Student: The target is an FeS cluster biogenesis domain-containing protein from Cytobacillus: MSVMFTFTSEAIEAIQSFQKDETTPSYVRYRIANVCCNQMQYDLAMTASAMPQEKIINFNGVDVLYHPADLKYLEGTEIDYKDDGFFIRSPHPLVATF

The starting nanobody, numbered sequentially along its chain, is: QVQLQESGGGLVEAGGSLRLSCLGSGLISGIKSMGWFRQAPGKEREFVASIEWRLGFKNYADSVKGRFTISRDNAKNTVYLQMSSLKPEDTAVYYCAGFDEDDDPVWGQGTQVTVSS

Predicted complex (target, then binder):
Amino acid sequence: MSVMFTFTSEAIEAIQSFQKDETTPSYVRYRIANVCCNQMQYDLAMTASAMPQEKIINFNGVDVLYHPADLKYLEGTEIDYKDDGFFIRSPHPLVATF
Amino acid sequence: QVQLQESGGGLVEAGGSLRLSCLGSGLISGIKSMGWFRQAPGKEREFVASIEWRLGFKNYADSVKGRFTISRDNAKNTVYLQMSSLKPEDTAVYYCAGFDEDDDPVWGQGTQVTVSS
Repeated sequence: MSVMFTFTSEAIEAIQSFQKDETTPSYVRYRIANVCCNQMQYDLAMTASAMPQEKIINFNGVDVLYHPADLKYLEGTEIDYKDDGFFIRSPHPLVATF
Repeated sequence: QVQLQESGGGLVEAGGSLRLSCLGSGLISGIKSMGWFRQAPGKEREFVASIEWRLGFKNYADSVKGRFTISRDNAKNTVYLQMSSLKPEDTAVYYCAGFDEDDDPVWGQGTQVTVSS
């Protein structure tokens, strides 16, 4: 796969701005989280360390972690930053698969 | 130790609005994200909304999307939940939560929200 998910330049610039503080964690983790009632949500968070099974993609100096088990939900998505917030454009709705 | 204190709960008529606040104290720098959960009598506690502390990435339960807005003020170590278009089924004790890097939770004591029909 040559393209899995993308961050817009606005999203990357926003993350780089947050990372200028030396106490800010070095990674962005992009994942699927289960919340309740088999609902899944995208999650985007800063973190200091990678887990052993996570993979790294670098977007213009921003290291993004993801877990391969999530990839089927993350593929084709685009993370953007507008109006002082991140949001995710997805080609498919998230549905739980058991 | 991080300590969380909710405020802003109360009685409101259906269609009304309330704003909940959650003030954090202690070692807030270790908190990765904060959020709101609620528990109605006889029901399991359920997720309402969350905000990642550094990036401000937000999530909402489907039942509150479009009606509730989470926000934060990092200078005040405070998270807000603006609730609008309230329904009787929103009646619950609302808990603020903070999660560290290990996803270990810290909970507030809760604030009662009661929506009358």

Tutor: All structures and binding outcomes here are computed predictions, not measurements.

Student: What does Arg54Ile + Asp102Tyr do in the first round?

Tutor: It makes the nanobody more likely to bind, by the model, and becomes the running best. In CDR2, Arg54 touches the target's Met46, while Ile54 also reaches Phe18 and Pro25. That greasy patch plausibly suits a nonpolar side chain. Neither residue at CDR3 position 102 makes steady contact, but the two mutations' effects cannot be separated.

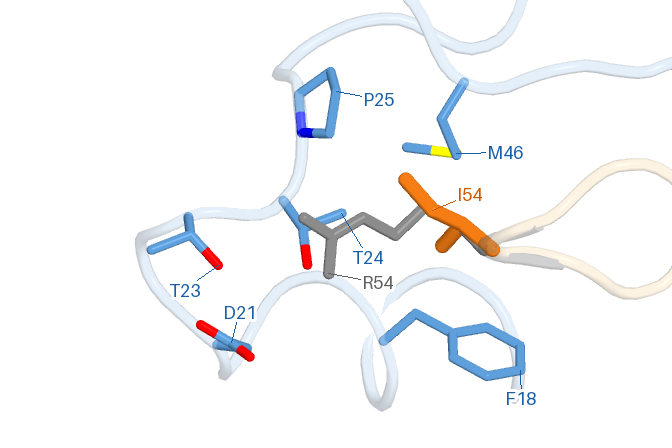
Arg54Ile near the target's Phe18, Pro25 and Met46, with the old side chain gray, the new one orange and target residues blue. Throughout, dashed lines are the polar contacts of just the one model drawn; the text counts only contacts that most of the models share.

Student: What about Phe57Val + Asn59Tyr, both in CDR2?

Tutor: The model rates this far less likely to bind than the running best. Phe57 lies against the target's Tyr42, Asp43, Leu44, Phe86 and Ile88; the smaller valine keeps Leu44 and Phe86 and adds Phe98. Tyr59 hydrogen-bonds to Asp43 and the Leu44 backbone, but loses Asn59's bond to the Tyr42 backbone. The new contacts apparently cannot replace the old.

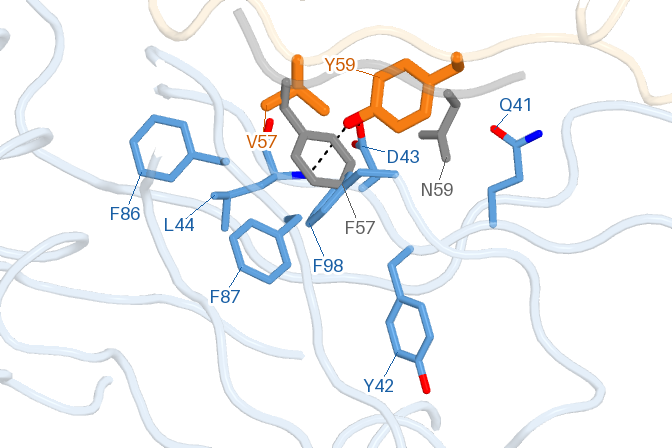
Phe57Val + Asn59Tyr beside the target's Tyr42, Asp43, Leu44 and Phe98.

Student: And Phe57Ile + Asp103Tyr?

Tutor: Binding is predicted to be less likely. Ile57 lets go of the target's Tyr42 and Asp43. In CDR3, Tyr103 trades a salt bridge with the target's Arg31 for packing there and a hydrogen bond to Asp43. The nanobody shifts, and its Glu52 loses a hydrogen bond to the target's Met46 backbone.

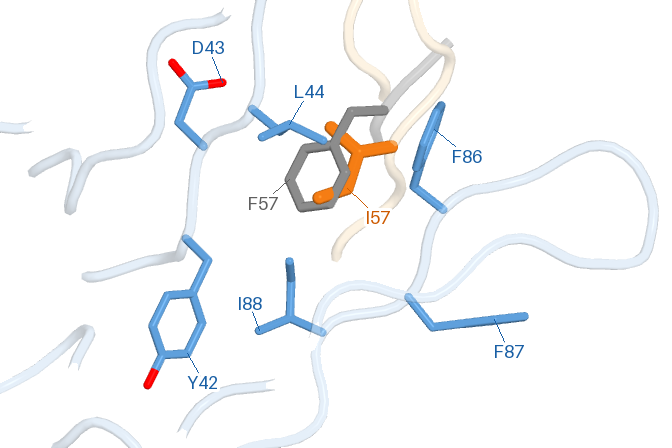
Phe57Ile near the target's Tyr42, Leu44, Phe86 and Ile88.

Student: How does Lys32Tyr + Asn59Tyr fare?

Tutor: It is much less likely to bind, by the model, which finds no dependable placement for it. Replacing CDR1's Lys32 removes a positive charge near the target's Arg31, which sounds helpful, but Asn59 and its backbone bond go too. Tyr59 is common to this round and an earlier large drop, making it a suspect.

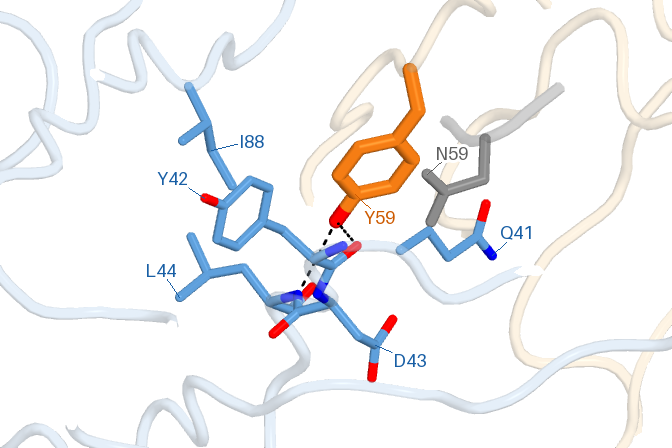
Asn59Tyr beside the target's Gln41, Tyr42 and Asp43.

Student: What happens with Glu52Met + Leu55Phe?

Tutor: The predicted chance of binding falls sharply, and the docking is uncertain. Both positions are in CDR2, where Glu52 bonds to the target's Met46 backbone and Leu55 nestles among Phe18, Leu44, Ala45, Met46 and Phe86. Methionine cannot make a comparable hydrogen bond, and phenylalanine may be too bulky.

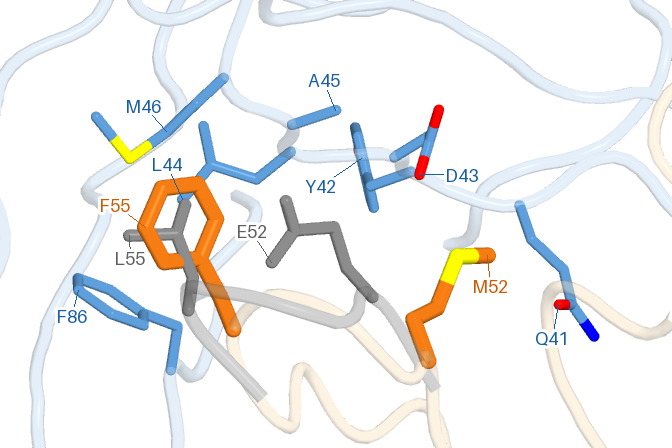
Glu52Met + Leu55Phe near the target's Leu44, Ala45, Met46 and Phe86.

Student: And the more conservative Glu52Thr + Asp103Glu?

Tutor: That is less likely to bind, by the model. Glu103 preserves the salt bridge to the target's Arg31. Thr52 still touches the target's Ala45, but bonds to the backbone of Leu44 instead of Met46, and the nanobody moves. Threonine may be too short for the original bond.

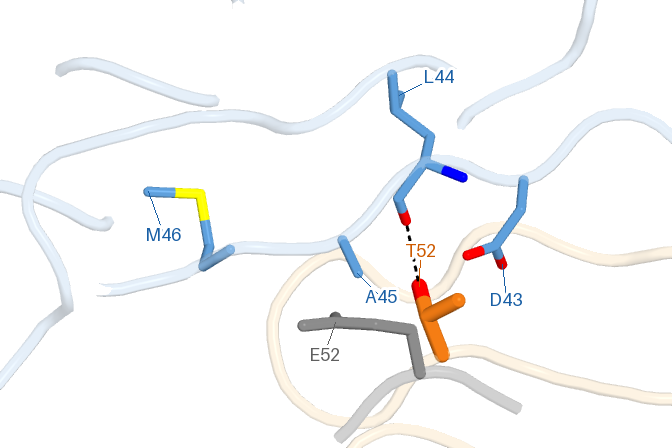
Glu52Thr beside the target's Leu44, Ala45 and Met46.

Student: What comes of Glu52Met + Asn59His?

Tutor: The model makes binding far less likely. His59 reproduces asparagine's contacts with the target's Gln41 and Tyr42, whereas Met52 only grazes Asp43 and Leu44. The binder shifts, and its Phe57 slips off those same residues. The contacts point toward position 52, without isolating it.

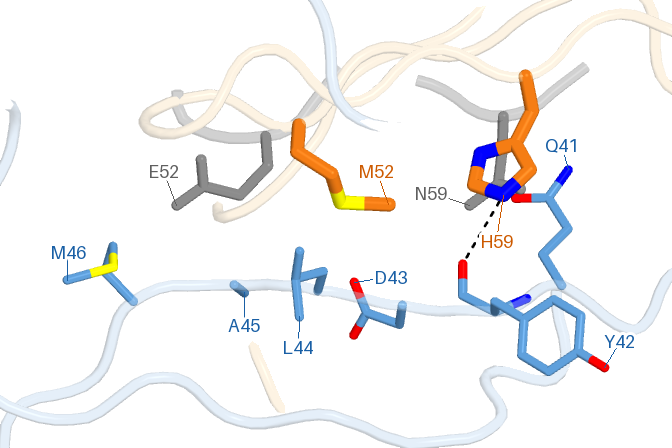
Glu52Met + Asn59His along the target's Gln41 to Met46.

Student: How about Asn59Phe + Asp103Glu?

Tutor: This variant is far less likely to bind, by the model, and has no reliable position on the target. Glu103 keeps its charge, but Phe59 has no polar group to bond with the target's Tyr42 backbone, which seems the more probable cost.

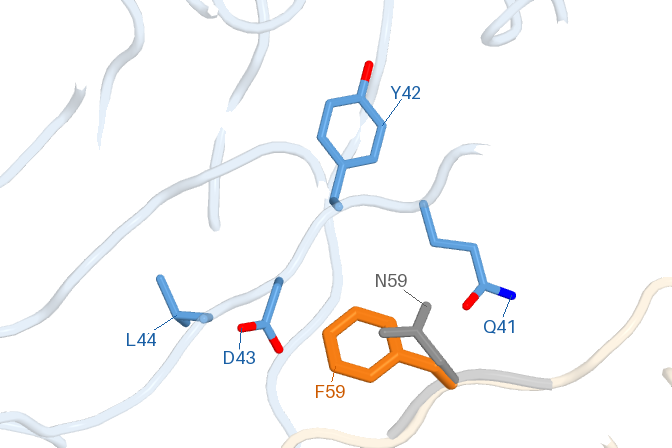
Asn59Phe, laid onto the earlier design's pose, near the target's Gln41 and Tyr42.

Student: And Phe57Lys + Glu101Ser?

Tutor: Predicted binding becomes much less likely, with no trustworthy complex to inspect. Lysine brings a charge to a position that faces the target's nonpolar Leu44, Phe86 and Ile88. In CDR3, serine may not reach the target's Thr47, which Glu101 hydrogen-bonds. Either could hurt.

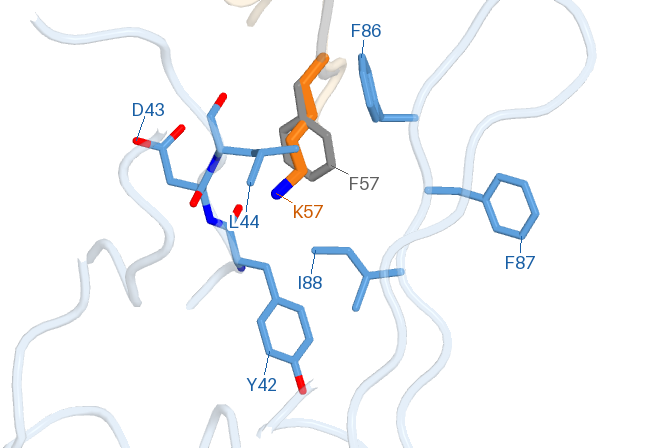
Phe57Lys, laid onto the earlier design's pose, near the target's Leu44, Phe86 and Ile88.

Student: What does Lys32Asn + Asp103Leu give?

Tutor: A design more likely to bind, by the model, so both mutations join the running best. Asn32 only brushes the target's Met46, and the like charge beside Arg31 is gone. Leu103 gives up the salt bridge to rest against the target's Arg31 and Ala33, while the binder's Glu101 gains a backbone hydrogen bond to Arg31 and contact with Met51. Less repulsion and closer packing may both contribute.

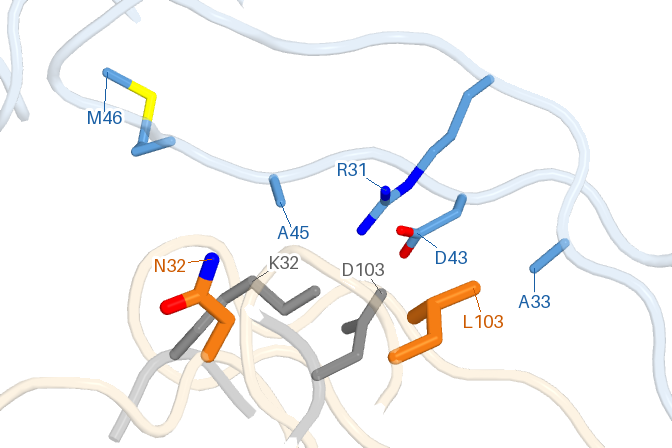
Lys32Asn + Asp103Leu near the target's Arg31, Ala33 and Met46.

Student: From there, what about Ile54Met + Phe57Ile?

Tutor: The model finds it about as likely to bind, so the running best stands. Met54 touches the target's Phe18, Pro25 and Met46, while Ile57 holds only Leu44 and Ile88. The binder's Glu52 loses its bond to Met46, but Asn32 gains one to the target's Asp43. Gains may offset losses, and evidently the ring at 57 is not indispensable.

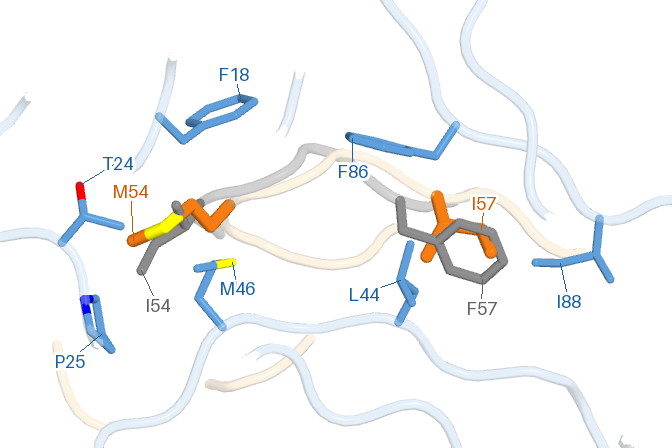
Ile54Met + Phe57Ile near the target's Phe18, Pro25, Leu44 and Ile88.

Student: And Leu55Phe + Phe57Ile?

Tutor: Here binding is far less likely, by the model. Phe55 meets the same target residues as leucine, but the nanobody is displaced, and its Glu52 parts from the target's Ala45 and Met46. Since Ile57 is tolerated alongside Met54, crowding by the larger side chain at 55 is a reasonable inference.

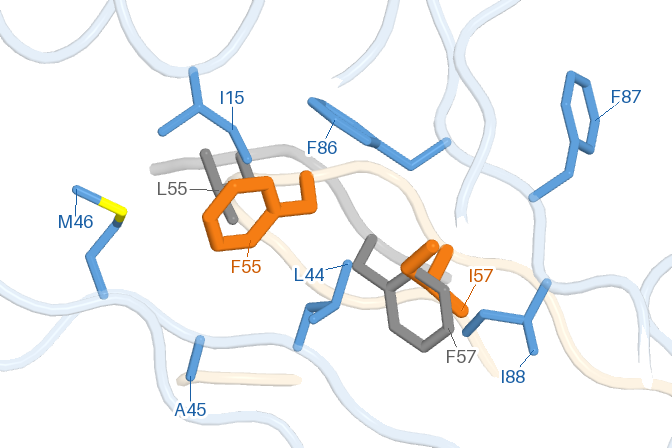
Leu55Phe + Phe57Ile near the target's Leu44, Met46 and Phe86.

Student: How does Glu52Tyr + Glu101Trp turn out?

Tutor: It is predicted to be much less likely to bind, and no convincing arrangement emerges. In the running best, Glu101 forms a salt bridge with the target's Arg29, bonds to Arg31 and Thr47, and touches Met51. Swapping it and Glu52 for bulky rings probably disrupts polar anchors in both loops.

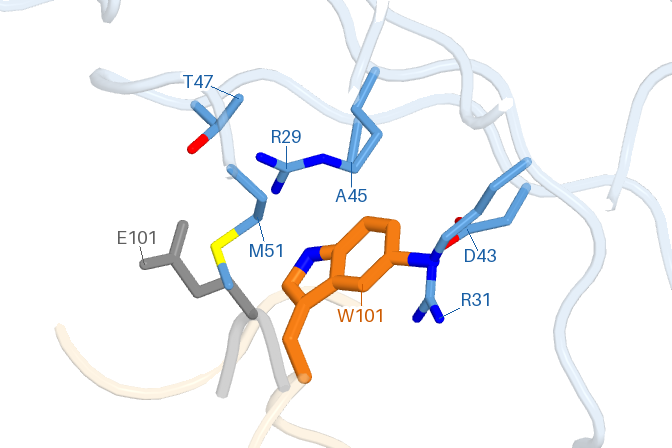
Glu101Trp near the target's Arg29, Arg31, Thr47 and Met51.

Student: What about going smaller, with Ile54Ala + Glu101Asn?

Tutor: The model judges that far less likely to bind. Ala54 keeps the target's Met46 but misses Pro25. Asn101 merely lies against the target's Arg31, without the salt bridge or hydrogen bonds, and the binder's Leu103 comes away from Arg31 and Ala33. Reach seems to matter, and perhaps charge at 101.

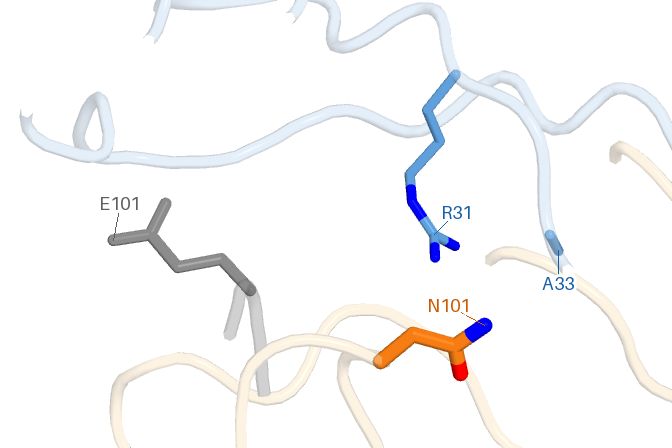
Glu101Asn near the target's Arg31 and Ala33, with the old binder laid onto the new pose.

Student: And Glu52Asp + Ile54Arg?

Tutor: The chance of binding drops steeply, by the model. Asp52 keeps the charge and touches the target's Ala45, but makes no bond to Met46, presumably being too short. The restored Arg54 forms a salt bridge with the target's Glu22 and loses Pro25; that bridge does not rescue the pair.

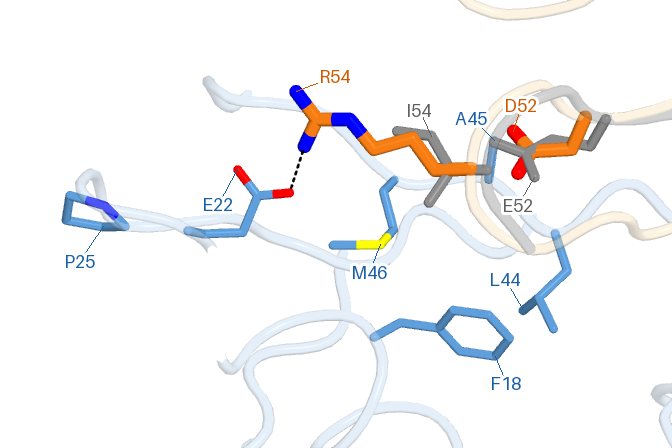
Glu52Asp + Ile54Arg near the target's Glu22, Pro25, Ala45 and Met46.

Student: What does Gly30Ile + Trp53Arg do?

Tutor: This pair is more likely to bind, by the model, and is carried into the running best. Neither position 30 in CDR1 nor 53 in CDR2 touches the target steadily, before or after, so the contacts do not explain the gain.

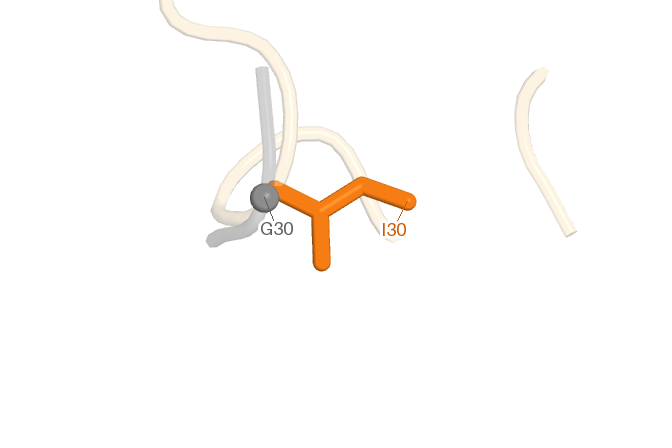
Gly30Ile, with no target residue close enough to be drawn.

Student: How about Glu52Ser + Phe57Met?

Tutor: Binding becomes less likely in the prediction. Met57 covers the same target residues as phenylalanine, but Ser52 makes only glancing contact with Leu44. A new hydrogen bond from the binder's Ser50 to the target's Gln41 apparently does not make up for the lost bond to Met46.

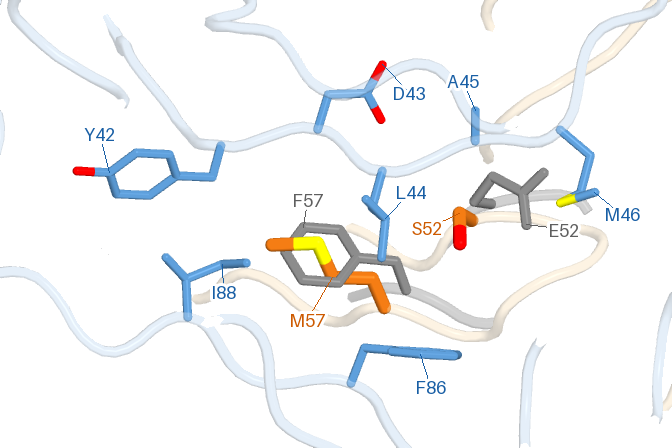
Glu52Ser + Phe57Met near the target's Leu44, Met46, Phe86 and Ile88.

Student: And Glu52Ser + Tyr102Asp?

Tutor: It too is less likely to bind, by the model. Ser52 bonds to the target's Leu44 backbone, as threonine does, and leaves Met46. Tyr102 rests against the target's Met51 in the running best, and aspartate hardly reaches it, so both mutations give something up.

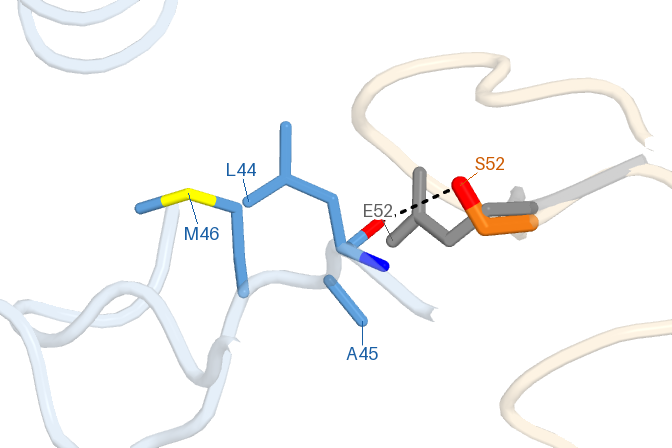
Glu52Ser beside the target's Leu44, Ala45 and Met46.

Student: What about Ser33Thr + Glu52Ser?

Tutor: The model puts it as less likely to bind. Thr33 in CDR1 adds only a faint touch on the target's Asp43, and Ser52 again bonds to Leu44 in place of Met46. With Ser52 losing ground beside three different partners, it is the probable cause.

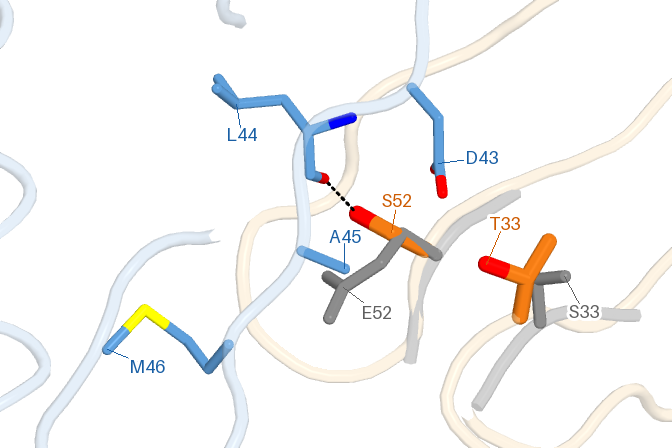
Ser33Thr + Glu52Ser near the target's Asp43, Leu44 and Met46.

Student: Which design is best overall?

Tutor: The one carrying Gly30Ile + Lys32Asn + Trp53Arg + Arg54Ile + Asp102Tyr + Asp103Leu. By the model, it is far more likely to bind than the starting nanobody, and its interface is confidently predicted. Its sequence is: QVQLQESGGGLVEAGGSLRLSCLGSGLISIINSMGWFRQAPGKEREFVASIERILGFKNYADSVKGRFTISRDNAKNTVYLQMSSLKPEDTAVYYCAGFDEYLDPVWGQGTQVTVSS

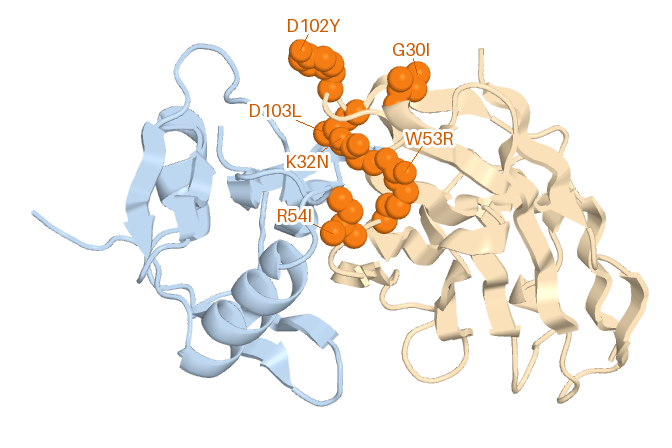
The final complex, with the target pale blue, the binder pale orange and side chains that differ from the start as orange spheres.

Student: So what does this target want from a binder?

Tutor: The predictions favor a CDR2 that combines nonpolar packing with hydrogen bonds to the target's backbone. That means glutamate at 52 reaching the target's Met46, and asparagine at 59 bonding to Tyr42. Around them belong isoleucine or perhaps methionine at 54, by the target's Pro25 and Met46; leucine at 55, by Phe18 and Phe86; and a sizeable hydrophobic residue at 57, with phenylalanine the safest, by Leu44 and Ile88.

In CDR3, they favor Glu101 facing the target's Arg29 and Thr47, Tyr102 against Met51, and Leu103 against Arg31 and Ala33. The framework's Phe37 and Phe47 cover the target's Val35, and a small neutral residue at 32 avoids repelling Arg31.

Since every mutation comes paired, the cautions are inferences. The predictions argue against replacing Glu52 or Glu101, putting aromatic rings at 55 or 59, shrinking 54 or 57 to a very small side chain, or adding positive charge at either of those hydrophobic positions.